# Mutating a minibinder against YtxJ

The starting design is a 91-residue helical minibinder aimed at YtxJ, a bacillithiol system redox-active protein from Cytophagales. Every structure and binding outcome here is computed, not measured.

Target sequence: MFKNLFGSGSEKKSTKSIPWETLQTAAQFGELISSSQKQPVLIFKHSTRCAVSVSVLARLEQSWEAEEMKGIKPYFLDLIRFREVSDLVAEKLKILHESPQVILVLNGEAFYEDSHYGILYEEIKAALANA

Starting binder: QPLSPEQEADLAELLPRKFRNAYRAARRKRRRQGLPPLSDAEAEQAFEQAGRRFARYMYLSGELNREQYQQYLRLIRRQVRPAARYFKRNQ

Folding the sequences together gives this model.
């Protein structure tokens, strides 16, 4: 619907890639929370079974500017494969689960989240500037 | 082409989260400055600014044409005051 409003177009794959850390275990989530004491952390929850999630991820990657995001640790969570970790994230950060979803964390606390077609790079960048 | 009723509903469903993010950001900024919690007017202003910013990005990205963009701005304006009452009551 929101890709030219009426369709999930075939987004061109970008040669720009987000330097994803993987989030697959509770221990990695603990490390993420600890890292958030020193720099903002981004969690992207992805569903490989959801066309919206595929489209939104593609749009985010196409928009991503590495120099602007050097101070950010981006984590990728495959919520189909790692449901237990997805549940842990929702519980500990007190953020209701959505798919797709972006969550920004600083000092162990979520300070921004968005989901579905609301996820835009420029919104994330604005949220980071106000952190 | 204007927004269909279904498209309008879908776009409206995105606004509560945009407003919540704006509320949290404004509240955090005021707290850092030692200022009291947001007034109703301040919340409404934050919501309108956030909504207009999002609509503009949707327009510039080509997701909305000009007519749809103007429709969405009017929808946002209508949602701002009810949203301010909701977030004040449920914070």
């Amino acid at each position: 619907m929101f890709k030219n409003l009426f369709g999930s177009g075939s987004e061109k794959k970008s040669t720009k890639s987000i330097p994803w850390e993987t989030l697959q275990t509770a221990a990695q989530f603990g490390e993420l929370i600890s890292s958030s004491q020193k720099q903002p952390v981004l969690i992207f929850k992805h569903s490989t079974r959801c066309a919206v999630s595929v489209s939104v991820l593609a749009r985010l990657e196409q928009s991503w500017e590495a120099e602007e995001m050097k101070g950010i640790k981006p984590y990728f969570l495959d919520l189909i494969r790692f449901r237990e970790v997805s549940d842990l994230v929702a519980e500990k950060l007190k953020i209701l689960h959505e798919s797709p979803q972006v969550i920004l964390v600083l000092n162990g606390e979520a300070f921004y989240e968005d989901s579905h077609y609301g996820i835009l790079y420029e919104e994330i960048k604005a949220a980071l500037a106000n952190a | 082409q204007p927004l269909s009723p279904e498209q309008e509903a879908d776009l409206a469903e995105l606004l509560p989260r945009k407003f919540r993010n704006a509320y949290r950001a404004a509240r955090r900024k005021r707290r850092r400055q030692g200022l009291p919690p947001l007034s109703d007017a301040e919340a409404e202003q934050a919501f309108e600014q956030a909504g207009r910013r999002f609509a503009r990005y949707m327009y510039l990205s080509g997701e909305l044409n000009r007519e749809q963009y103007q429709q969405y701005l009017r929808l946002i304006r209508r949602q701002v005051r009810p949203a301010a009452r909701y977030f004040k009551r449920n914070q």

The binder's first helix lies against a target strand and nearby loops. Its R17, K18 and R20 form salt bridges among the target's acidic E98, E113, D114 and E123, while its N21 sits against the strand. The second helix meets the target around L120 and E123, and the binder's D10, L11 and L64 touch the target's N-terminal stretch.

Each mutant is built on the best design so far, the incumbent, and a mutation is kept only if it produces a new incumbent.

## N21→L

What is the expected binding outcome of N21→L? Probably much weaker binding. In the first helix, N21 rests against the target's Y112 and hydrogen-bonds to the backbone of E113. With leucine, no reliable binding arrangement emerges. Leucine is similar in size but cannot make that bond, which may be what positions the helix.

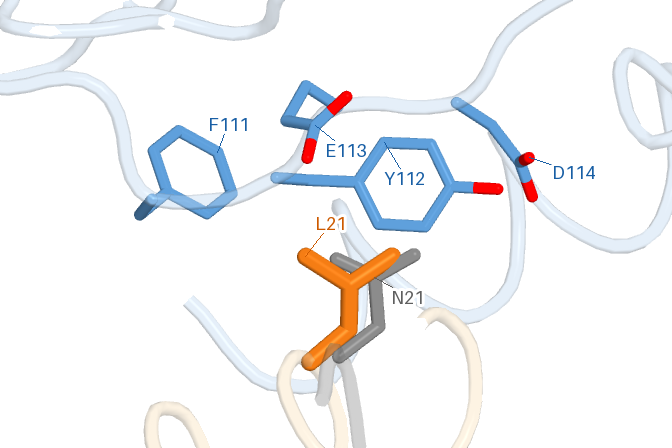
N21→L beside target F111, Y112, E113 and D114, with the old side chain gray, the new one orange and target residues blue. Here and below, any dashes link polar atoms that lie close in one sampled model; the text follows the consensus of the predictions, so the two can differ.

## R20→A

Would R20→A loosen the binder's grip? No, the predicted grip stays about the same. Alanine gives up the salt bridge to the target's E113 and makes no lasting contact. The binder's R17 also pairs with E113, which may make R20 dispensable.

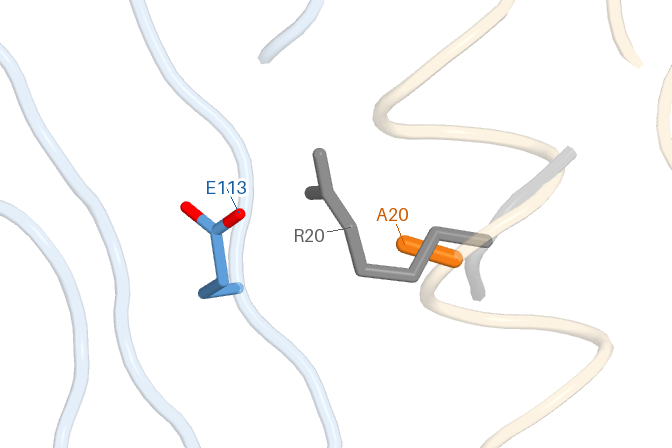
R20→A with target E113.

## Q68→E

Is Q68→E likely to compromise the hold on the target? Yes, the modelled hold weakens. Q68, in the third helix, only grazes the target's L5, and glutamate makes no persistent contact. So small a change hardly explains the result, though added negative charge may be unwelcome against an acid-rich target surface.

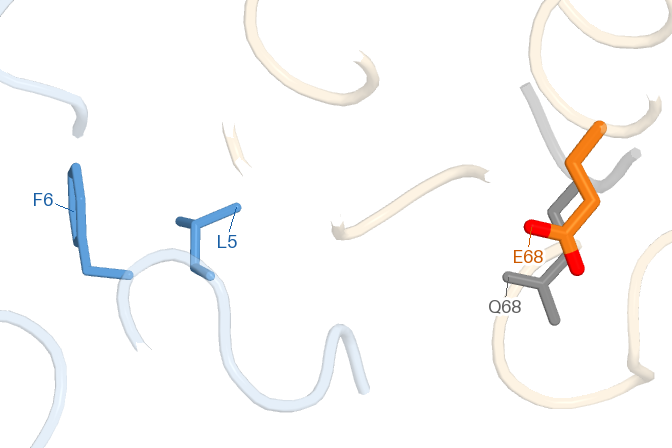
Q68→E near target L5 and F6.

## R24→K

What does R24→K do to the strength of the complex? Nothing notable, by prediction. Neither side chain consistently reaches the target from this first-helix position, and the swap preserves the positive charge.

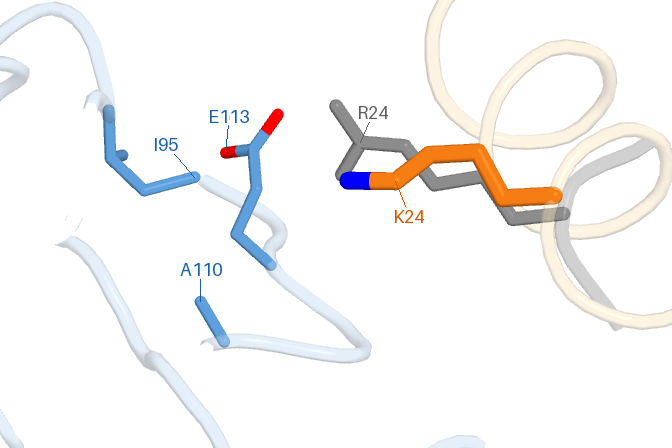
R24→K near target I95, A110 and E113.

## R53→F

Any binding penalty from R53→F? Yes, a penalty is predicted. From the second helix, R53 forms a salt bridge with the target's E123. Phenylalanine still touches that glutamate but offers it no countercharge, the likely cause of the setback. The binder's Y57 also loses contact with E123.

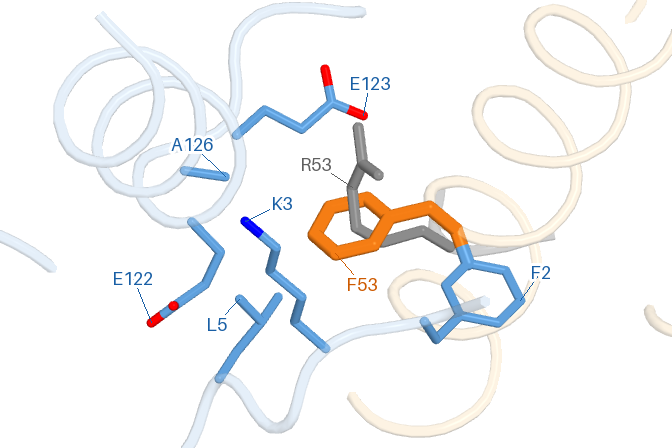
R53→F with target E122, E123 and A126, plus F2, K3 and L5.

## K88→R

Does the binder attach better after K88→R? No, it is expected to attach about as before. This position lies late in the third helix, where neither lysine nor arginine engages the target.

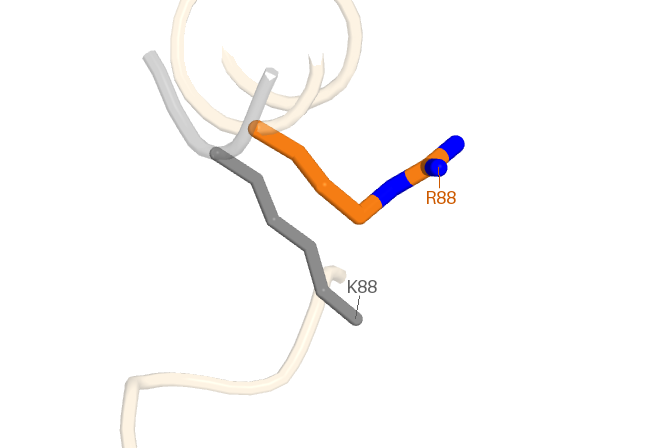
K88→R, with no target residue close enough to draw.

## R28→F

What should we expect from R28→F? Probably improved binding, making this mutant the incumbent. In the first helix, arginine only brushes the target's F111, N130 and A131. Phenylalanine settles against L106, E109 and F111, where the leucine and aromatic ring plausibly suit a nonpolar partner.

The binder also shifts on the target. Among other changes, its N21 gains a hydrogen bond to D114 and its R24 comes to rest on F111.

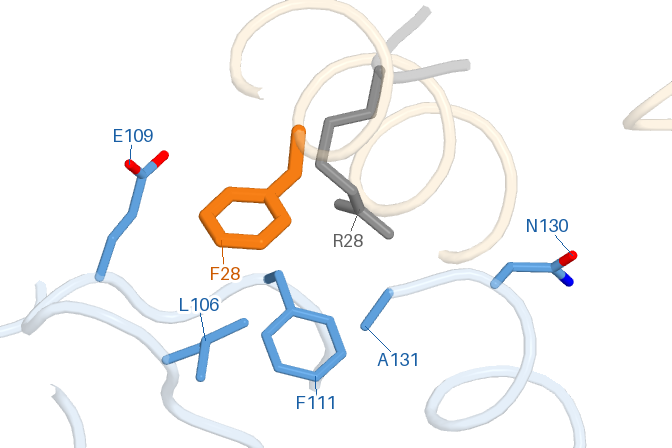
R28→F with target L106, E109, F111, N130 and A131.

## R17→H

Would the binder lose grip with R17→H? Yes, the predicted grip loosens. In the incumbent, R17 forms salt bridges with the target's E98, E113 and D114 and hydrogen-bonds to S115. Histidine, shorter and mostly uncharged, keeps only D114, touching it and hydrogen-bonding to it. The lost salt bridges may contribute, though one substitution cannot show that they are required.

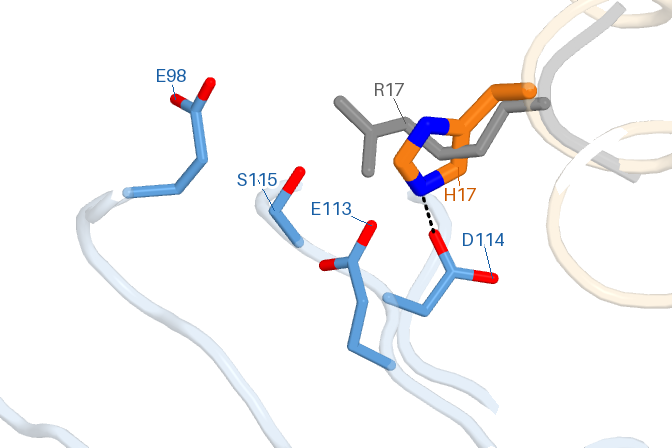
R17→H with target E98, E113, D114 and S115.

## A25→D

Could A25→D compromise the hold? Yes, and severely, according to the prediction. Alanine sits in the first helix, just within reach of the target's F111. With aspartate, the binder finds no convincing placement. A likely reason is the cost of burying a charge beside that aromatic ring.

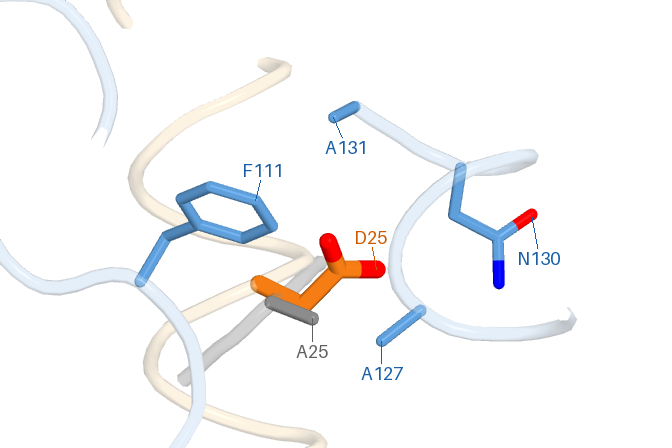
A25→D near target F111, A127, N130 and A131.

## F28→Y

How does F28→Y affect the strength of the complex? It is predicted to weaken it greatly. Tyrosine keeps the contacts with the target's E109 and F111 but loses L106. Nearby, the binder's K29 lets go of N130, and its R32 loses both L106 and a hydrogen bond to the backbone of A131. The added hydroxyl may be too polar or too bulky for this spot.

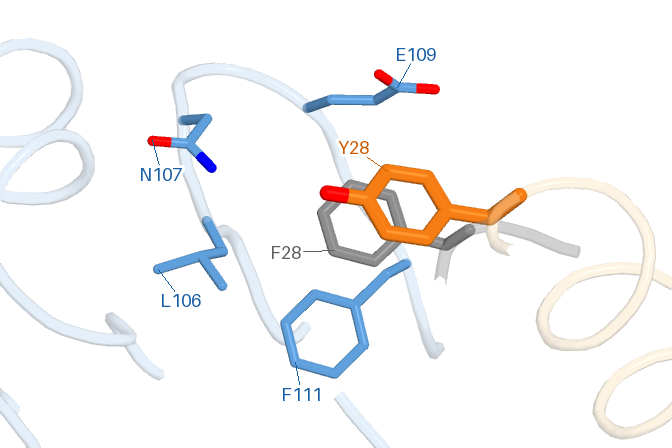
F28→Y with target L106, N107, E109 and F111.

## K29→A

Is there a binding cost to K29→A? None is predicted, and no bonus either. Lysine lies against the target's N130, whereas alanine only skims N130 and A131. This contact between the first helix and the target's C-terminal end seems to matter little.

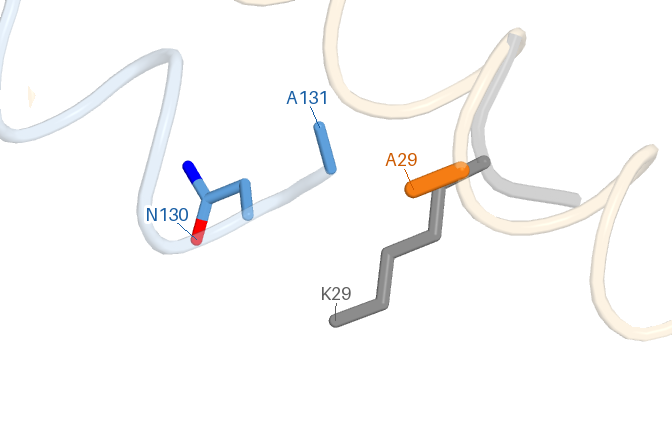
K29→A with target N130 and A131.

## F54→L

After F54→L, does the binder attach better? Yes, it is predicted to, and this mutant becomes the incumbent. In the second helix, phenylalanine presses against the target's L5 and L120, while leucine only lightly meets L120 and E123.

The position's own contacts therefore don't explain the gain. The smaller side chain may let the helices seat better, since the binder's A25 now rests on N130 and its R53 lies closely against E123.

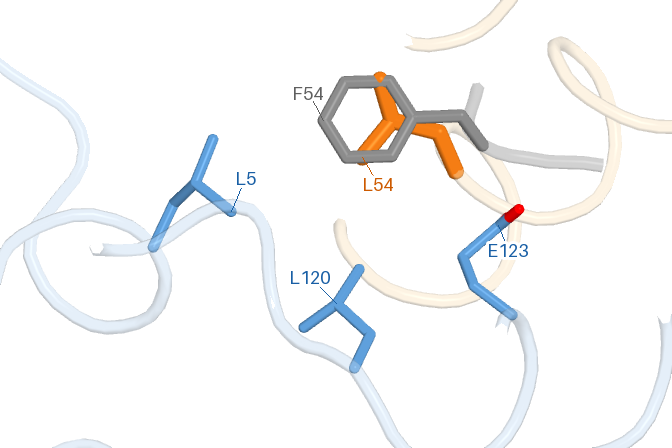
F54→L with target L5, L120 and E123.

## A25→V

What binding outcome is expected for A25→V? Probably stronger binding, so it joins R28→F/F54→L in the incumbent. Alanine's only firm contact is the target's N130. Valine nestles among F111, Y112, A127, N130 and A131. Its extra methyl groups appear to fill a largely nonpolar hollow between the target's strand and final helix, which would also explain why aspartate fares so poorly here.

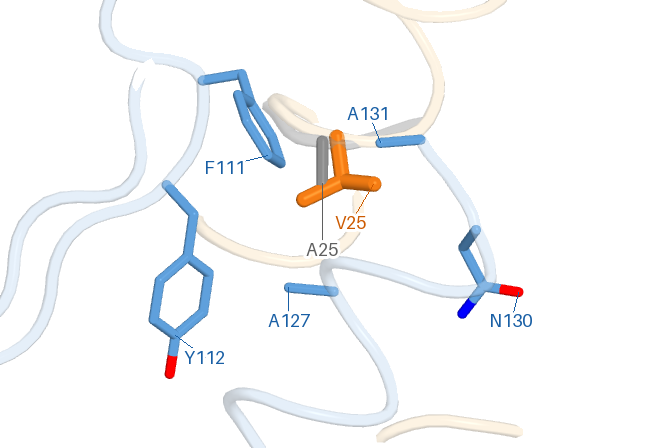
A25→V with target F111, Y112, A127, N130 and A131.

## R17→N

If R17→N were made, would the grip slacken? No, the modelled grip is about the same. Asparagine abandons the salt bridges to the target's E98, E113 and D114 and the hydrogen bond to S115, and scarcely reaches D114.

Those bonds thus appear dispensable in this incumbent, and the contacts don't explain why histidine did worse. The two were tried on different designs, so F54→L/A25→V may cushion the loss.

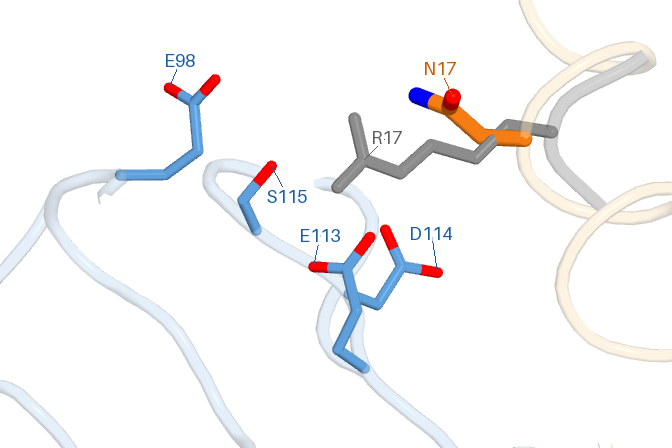
R17→N with target E98, E113, D114 and S115.

## F28→R

Is F28→R likely to undermine the hold? Yes, the predicted hold is far weaker. Restoring arginine trades the ring's contacts with the target's L106, E109 and F111 for a contact with N130. The binder shifts, its R24 leaves F111, and its V25 loses Y112 and A131. Together with the tyrosine result, this suggests that the site favors a wholly nonpolar ring.

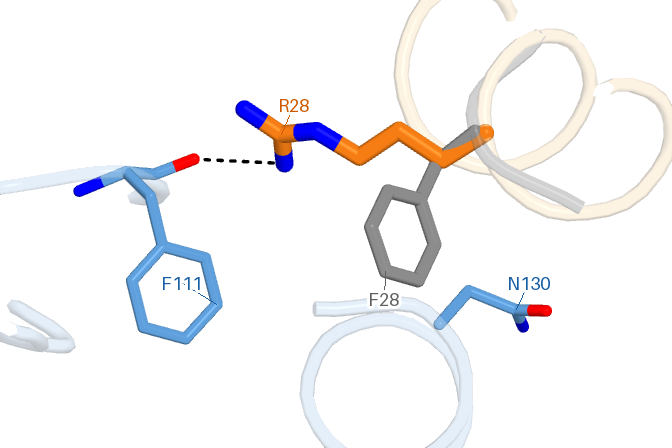
F28→R with target F111 and N130, the old binder overlaid on the new pose.

## M58→Q

What does M58→Q do to the complex? Its computed strength hardly changes. Methionine, in the second helix, lies against the target's F2 and L5, and the more polar glutamine keeps neither contact. Nonpolar contact with this N-terminal stretch may contribute little.

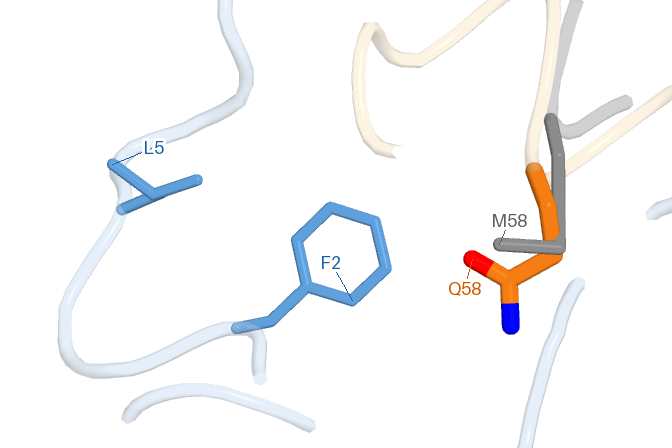
M58→Q with target F2 and L5.

## L11→I

Any penalty from L11→I? Neither a penalty nor a bonus is expected. Leucine, early in the first helix, leans on the target's F2, while isoleucine, branched closer to the backbone, makes no stable contact. Again, a contact with the target's N-terminus seems expendable.

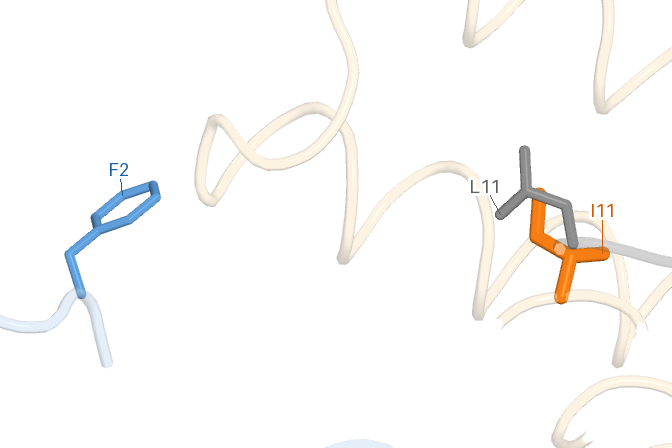
L11→I with target F2.

## What this target wants from a binder

The best design carries A25→V/R28→F/F54→L. It is predicted to bind far better than the starting design, and its interface is modelled with confidence.

Final binder: QPLSPEQEADLAELLPRKFRNAYRVARFKRRRQGLPPLSDAEAEQAFEQAGRRLARYMYLSGELNREQYQQYLRLIRRQVRPAARYFKRNQ

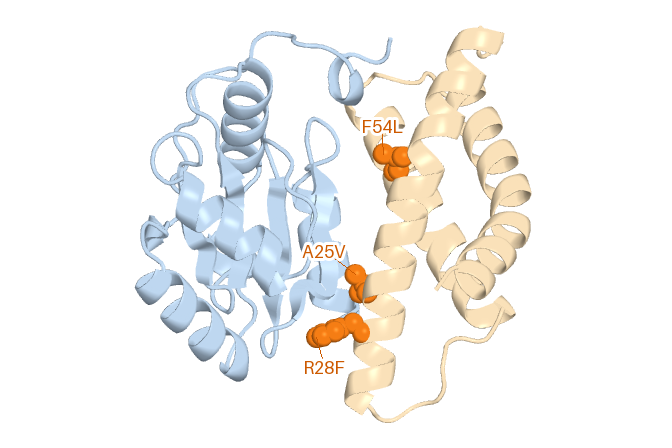
The whole final complex, with the target pale blue, the binder pale orange and the side chains that differ from the start as orange spheres.

The predictions favor an interface built on one face of the binder's first helix. Position 21 suits asparagine, which hydrogen-bonds to the target's E113 backbone and to D114. Position 25 suits a compact nonpolar residue, valine, beside the target's F111, Y112 and A127. Position 28 suits phenylalanine against the target's L106 and F111. In the second helix, they favor arginine at 53, paired with the target's E123, and leucine over phenylalanine at 54.

The binder's positions 11, 20, 24, 29, 58 and 88 tolerate the substitutions tried, and 17 accepts asparagine despite losing its salt bridges. The predictions argue most strongly against leucine at 21, aspartate at 25, and tyrosine or arginine at 28. They also disfavor histidine at 17, phenylalanine at 53 and glutamate at 68.